# Redesigning a minibinder for an Lrp/AsnC family regulator

The target is an Lrp/AsnC family transcriptional regulator from the TACK group.

Target sequence: MTLALACLLAVVEHRRSMDVMKALRSMPEVKDVFMVFGQYDIVVFLEADDYAELTAVSAEINGICGIRKTETLVAG

Starting minibinder: MKEAEKAILRQLFEYFERFLRAISKGDYEEAEEFYRQFSEIAKNLASSEAAKRFARAFIEILESMIEEQQ

The two are predicted to dock like this:
Amino acid sequence: MTLALACLLAVVEHRRSMDVMKALRSMPEVKDVFMVFGQYDIVVFLEADDYAELTAVSAEINGICGIRKTETLVAG
Amino acid sequence: MKEAEKAILRQLFEYFERFLRAISKGDYEEAEEFYRQFSEIAKNLASSEAAKRFARAFIEILESMIEEQQ
């Protein structure tokens, strides 16, 4: 069975970026997370058993203190 | 058709992740290869406006990361 995948792009308060990274790395659905340059500050790769779980995780991430906005694309 | 789009998006995510990981390891030659492969696959993505918007955002990130290495 293939895991459901999503990619989340986030803009974060730069003063809180390390706290946000730590919070993200503690989440089991977060496959990987990278600090990036450009319009967004971090890229999060998500995987879960189904798309309902990805949606719930994306909402949870959007509520993390320090995240200003997120955009999520679900693959499939 | 929907299944073909899913496969393309999964491939884009994979190359994007491989690119970012290569940059983080300082393997810029490998990162450039993943950038080229990502760009080629992205040209074939003729799907929703959301997917197109993300492909453009991904490319902007890729280019910004490469520029910062100079």
């Amino acid at each position: 069975m293939t895991l459901a995948l999503a990619c989340l792009l986030a803009v974060v308060e730069h003063r809180r970026s390390m706290d946000v990274m730590k919070a993200l790395r503690s989440m089991p659905e977060v496959k990987d997370v990278f600090m990036v340059f450009g319009q967004y500050d971090i890229v999060v790769f998500l995987e879960a058993d189904d798309y309902a779980e990805l949606t719930a995780v994306s909402a949870e991430i959007n509520g993390i203190c320090g995240i200003r906005k997120t955009e999520t694309l679900v693959a499939g | 058709m929907k299944e073909a789009e899913k496969a393309i998006l999964r491939q884009l995510f994979e190359y994007f992740e491989r690119f970012l990981r290569a940059i983080s390891k300082g393997d810029y030659e490998e990162a450039e290869e993943f950038y080229r492969q990502f760009s080629e696959i992205a040209k074939n993505l003729a799907s929703s406006e959301a997917a197109k918007r993300f492909a453009r955002a991904f490319i902007e990130i890729l280019e910004s990361m490469i520029e910062e290495q100079q």

Every structure and binding outcome here comes from computation rather than experiment.

1. The binder with Phe58 to His and Ile61 to Val, both in helix 3, should bind far less avidly than the starting design, our initial template. Originally, Phe58 rests on the target's Cys7 and Leu9, and Ile61 on its Val36. The mutant cannot be placed reliably on the target, so weakened hydrophobic packing is only a guess.

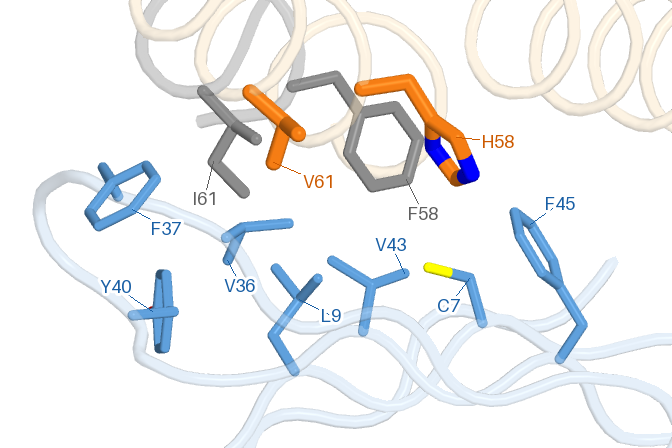
Phe58 to His and Ile61 to Val, with old side chains in gray, new ones in orange and target residues, including Cys7, Leu9 and Val36, in blue. Each close-up shows one of several predicted models, with close polar atoms joined by dashes; a bond that most other predictions lack is treated as absent in the text.

2. For Leu9 to Ile in helix 1 and Ser64 to Gln in helix 3, predicted affinity is similar to the template's. The two positions still touch the target's Ala75 and Phe37, respectively, which suggests some latitude at both. The template stays.

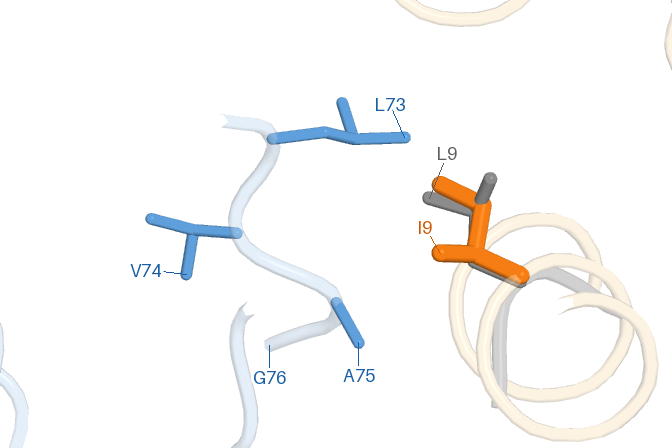
Leu9 to Ile beside target residues Leu73 through Gly76.

3. Let's talk about Leu20 to Phe, Phe54 to Tyr and Ile61 to Ser. Together they severely hurt predicted binding. In the template, Leu20 of helix 1 nestles among the target's Phe34, Val36, Val43 and Phe45, while Phe54 of helix 3 covers its Leu9 and Glu71 through Leu73. Crowding or added polarity could be responsible, but there is no dependable model of the complex to check.

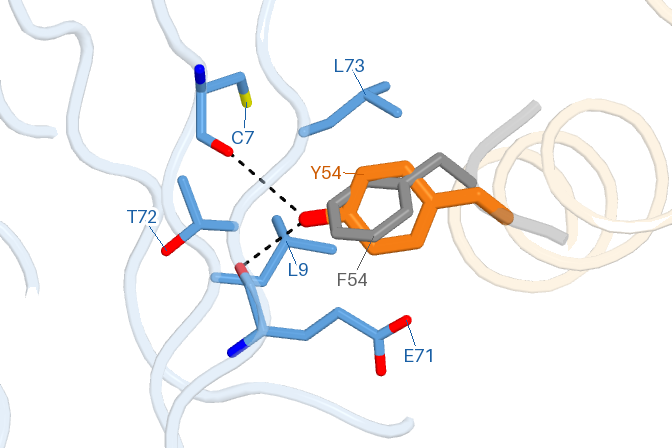
Phe54 to Tyr near the target's Leu9, Glu71 and Leu73.

4. The mutant with Glu3 to Pro, Glu17 to Arg and Glu68 to Ala probably binds better, according to the prediction. In helix 1, Glu17 pairs with the target's Lys31 but sits near its negatively charged Asp32. Arg17 reverses that arrangement, forming a salt bridge with Asp32 while lying near Lys31. This trade may explain the gain, though it is not tested alone: position 3 has no lasting target contact, and Ala68 still touches the target's Phe37. This mutant becomes the template.

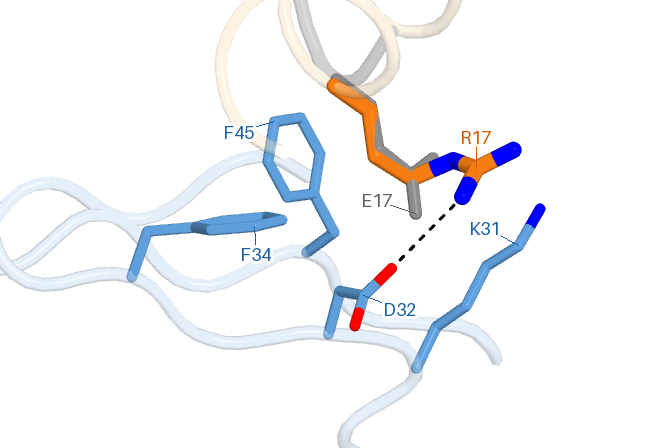
Glu17 to Arg among the target's Lys31, Asp32, Phe34 and Phe45.

5. So here's the deal with Arg17 to Tyr, Glu60 to Asn and Ile61 to Leu: predicted binding is far worse. Tyr17 hydrogen-bonds to the target's Asp32, but the salt bridges from binder positions 17 and 21 both disappear. In helix 3, Asn60 and Leu61 only graze the target, so both helices seem to lose their grip.

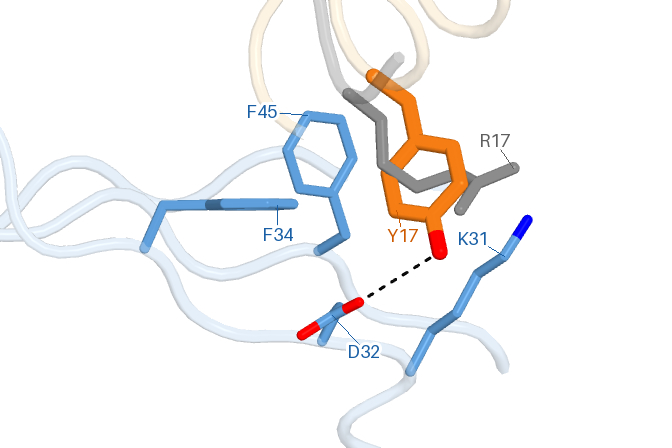
Arg17 to Tyr near the target's Asp32, Phe34 and Phe45.

6. Computed affinity after Glu60 to Lys and Met65 to Glu, both in helix 3, turns out lower. Position 60 lets go of the target's Gln39. Glu65 still touches the target's Val36 but trades packing against Phe37 for a hydrogen bond to its backbone. That bond may not repay the cost of putting a charge on a greasy patch.

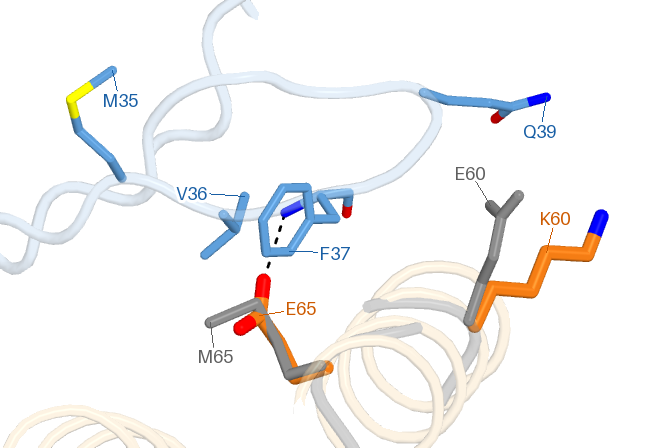
Glu60 to Lys and Met65 to Glu by the target's Val36, Phe37 and Gln39.

7. The binder with Arg21 to Lys in helix 1 and Ala51 to Gly in helix 3 should bind less avidly than the template. Lys21 preserves the contacts with the target's Asp32 and Phe34. Gly51 loses a faint contact with the target's Leu73, and the binder's nearby Phe54 sheds much of its packing, perhaps because glycine loosens the helix.

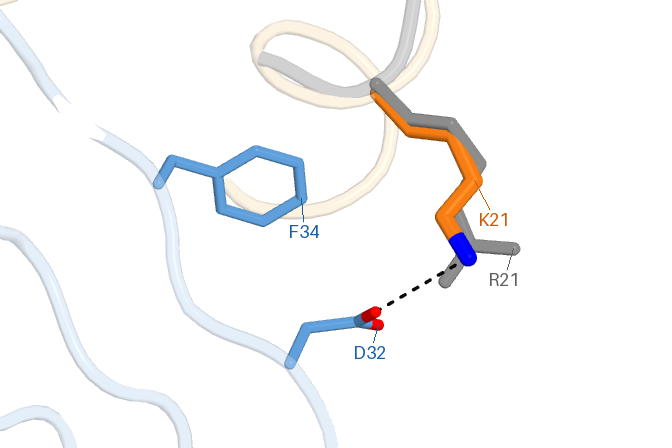
Arg21 to Lys beside the target's Asp32 and Phe34.

8. For Phe13 to Tyr in helix 1 and Ala57 to Arg in helix 3, modelled affinity is similar to the template's. Tyr13 leaves the target's Cys7 and Leu73, reaching its Phe45 and hydrogen-bonding to its Leu46 backbone. Arg57 forms a salt bridge with the target's Glu71 and touches its Leu9, while the binder's Phe54 loses both partners. Gains and losses appear to cancel, and neither replacement is kept.

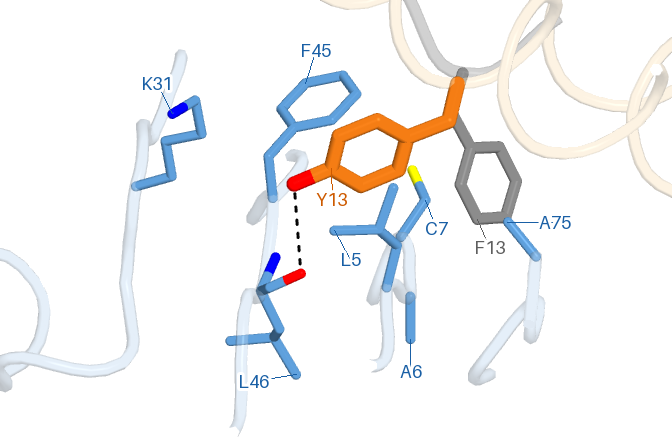
Phe13 to Tyr near the target's Cys7, Phe45 and Leu46.

9. Let's talk about Arg10 to Tyr and Phe13 to Leu in helix 1. They hurt predicted binding badly. Arg10 hydrogen-bonds to the target's backbone at Leu3 and Gly76, whereas Tyr10 keeps only the packing against its Leu5. The smaller Leu13 no longer reaches the target's Ala6 or Leu73. Either loss could matter.

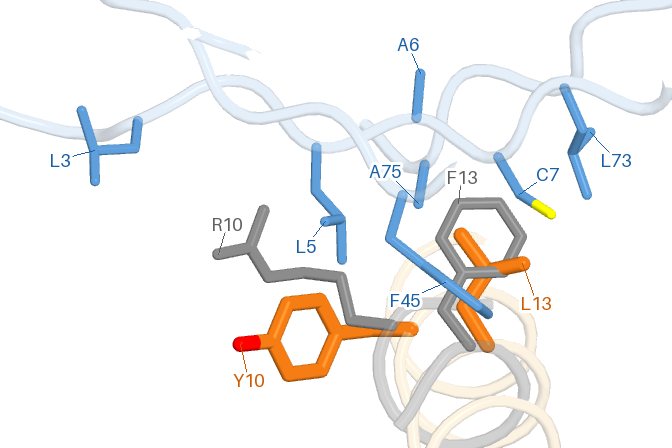
Arg10 to Tyr and Phe13 to Leu near the target's Leu3, Leu5, Ala6 and Leu73.

10. The mutant with Phe13 to Ile and Arg53 to Lys is expected to bind about as well as the template, which stays. Ile13 holds the target's Ala6, Cys7 and Leu73, exchanging Leu5 and Ala75 for Phe45. In helix 3, Lys53 retains the salt bridge to the target's Glu71. Position 13 apparently can do without an aromatic ring.

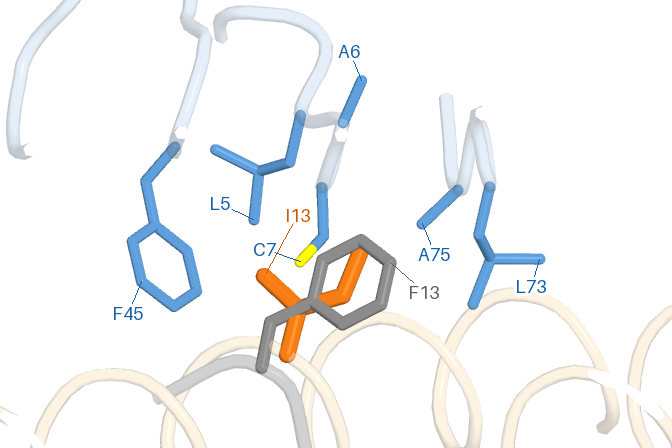
Phe13 to Ile among the target's Ala6, Cys7, Phe45 and Leu73.

11. Here's the deal with Lys6 to Thr, Leu9 to Met and Arg21 to Met, all in helix 1: modelled binding is worse. Thr6 and Met9 maintain contact with the target's Gly76 and Ala75. Met21 still leans on the target's Phe34 but cannot form a salt bridge with Asp32, making the missing charge a likely cause.

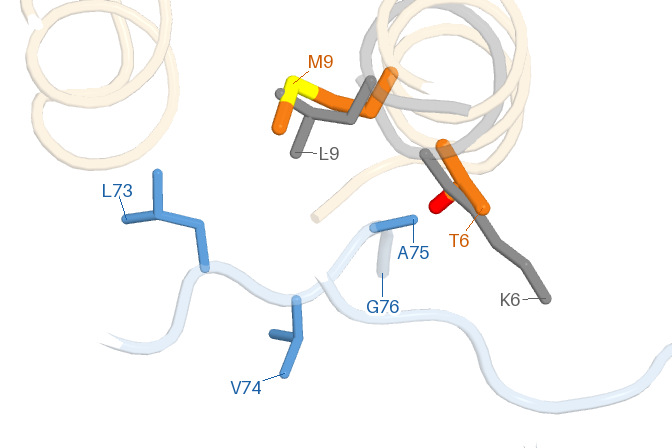
Lys6 to Thr and Leu9 to Met beside the target's Ala75 and Gly76.

12. Predicted affinity after Phe58 to Leu and Gln69 to Ala in helix 3 turns out higher. Leu58 keeps the target's Leu9 but releases its Cys7, and position 69 has no lasting contact either way. The binder's Phe54 now reaches that Cys7, and Ile61 that Leu9. The smaller leucine may let its neighbors settle in, even though the binder's Arg53 loses its salt bridge. Both replacements join the template.

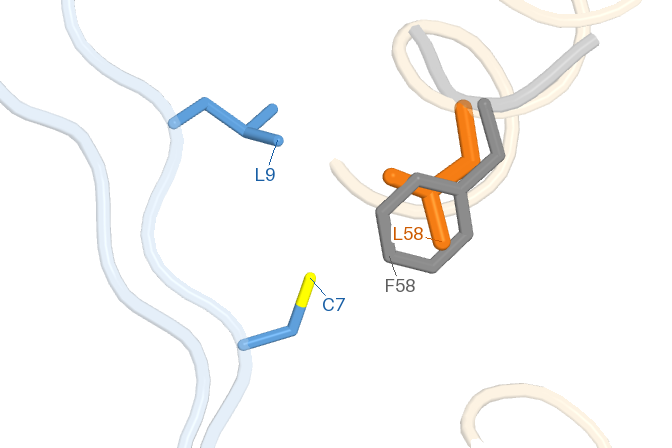
Phe58 to Leu next to the target's Cys7 and Leu9.

13. The binder with Arg10 to Lys and Leu20 to Ser should bind far less avidly than the new template. Lys10 keeps the charge but loses the hydrogen bonds to the target's Leu3 and Gly76. Small, polar Ser20 touches only the target's Phe34, giving up Val36, Val43 and Phe45. Helix 1 plausibly loses two anchors at once.

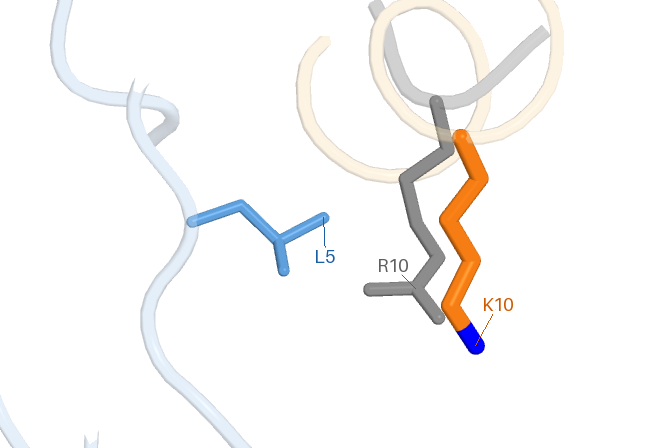
Arg10 to Lys near the target's Leu5, with the old binder overlaid on the new pose.

14. For Lys6 to Tyr and Arg17 to Ser, computed affinity is far lower. Position 6 moves from the target's Gly76 to its Thr2, Leu3 and Leu5, bonding to the Leu3 backbone, while the binder's Arg10 loses its own backbone bonds. Ser17 merely brushes the target's Asp32, Phe34 and Phe45. The tyrosine's new contacts seem a poor substitute for what the arginines provide.

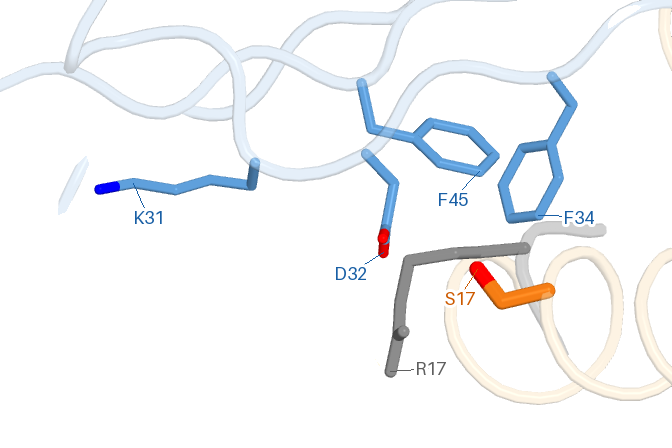
Arg17 to Ser near the target's Asp32, Phe34 and Phe45.

15. Let's talk about Arg10 to Lys with Phe54 to Arg. The pair hurts predicted binding. Lys10 again lacks the backbone bonds, which may need arginine's broad, branched tip. Arg54 gives up most of the ring's packing but stays on the target's Leu73 and hydrogen-bonds to its Val74 backbone. This mutant alone cannot separate the two effects.

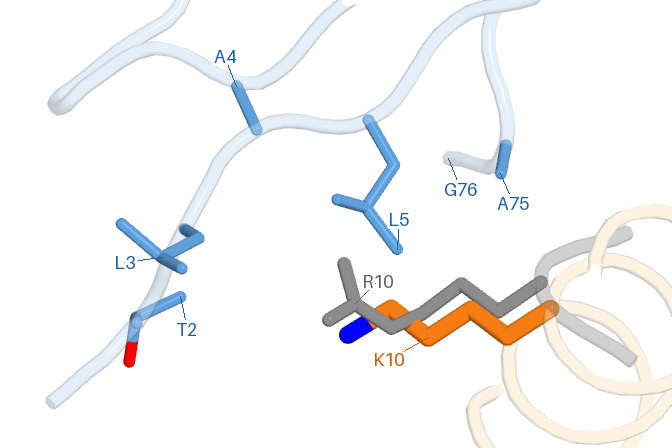
Arg10 to Lys near the target's Leu3, Leu5 and Gly76.

16. The mutant with Lys6 to Gly, Ala51 to Val and Phe54 to Trp probably binds worse, going by the model. Despite its size, Trp54 touches only the target's Leu73, hinting at an awkward fit. Gly6 loses the target's Gly76 and may weaken helix 1, while Val51 finds no stable partner.

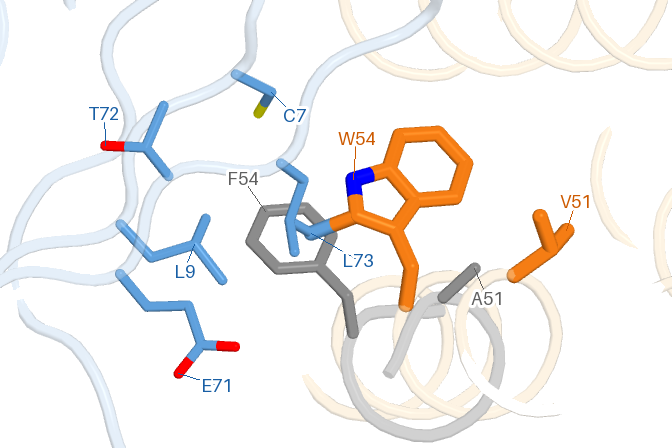
Ala51 to Val and Phe54 to Trp near the target's Leu9, Glu71 and Leu73.

17. So here's the deal with Phe54 to Lys and Leu62 to Met in helix 3: predicted binding is better. Lys54 exchanges the ring's broad packing for contact with the target's Leu73 and a hydrogen bond to its Val74 backbone. The binder's Arg17 also gains a salt bridge to the target's Glu47. Position 62 has no lasting target contact, though it could act indirectly. Arg54 makes the same contacts in mutant 15, so that decline may owe more to Lys10. Both new replacements are kept.

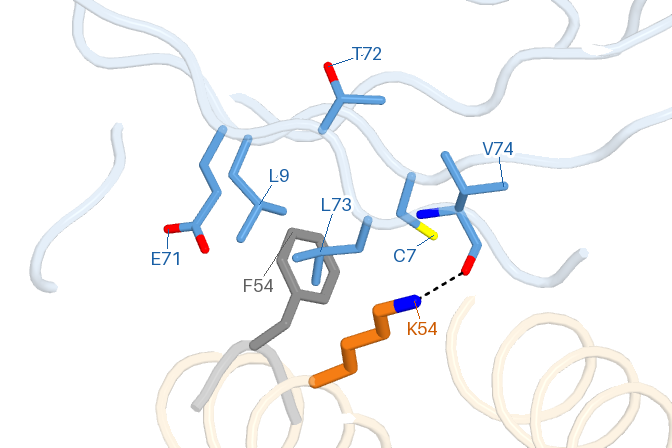
Phe54 to Lys near the target's Leu9, Leu73 and Val74.

The best design is mutant 17, predicted to bind far better than the start, with a confidently modelled interface. It carries Glu3 to Pro, Glu17 to Arg, Phe54 to Lys, Phe58 to Leu, Leu62 to Met, Glu68 to Ala and Gln69 to Ala.

Final sequence: MKPAEKAILRQLFEYFRRFLRAISKGDYEEAEEFYRQFSEIAKNLASSEAAKRKARALIEIMESMIEAAQ

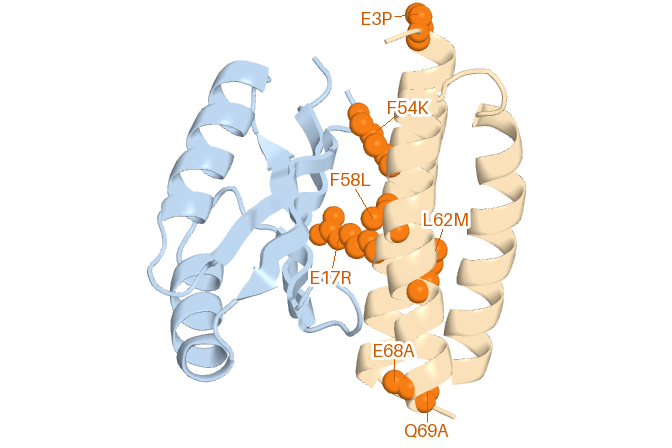
The final complex, with the target in pale blue, the binder in pale orange and side chains changed from the start as orange spheres.

What does this target want? Since every mutant combines replacements, the lessons for single positions are inferences. On helix 1, the predictions favor hydrophobic side chains at 13, 16 and 20, covering the target's strands around Cys7, Phe34, Val43 and Phe45. Around them, they favor arginine at 10 for the target's Leu3 and Gly76 backbone, and positive charges at 17 and 21 for its Asp32.

On helix 3, they favor lysine at 54 reaching the target's Val74 backbone, leucine at 58, and hydrophobic Ile61 and Met65 along the target's Val36 and Phe37 loop. They disfavor giving up Arg10 or the salt bridges to the target's Asp32, placing polar residues at 20, 58, 61 or 65, using tryptophan at 54, and introducing glycine into these helices.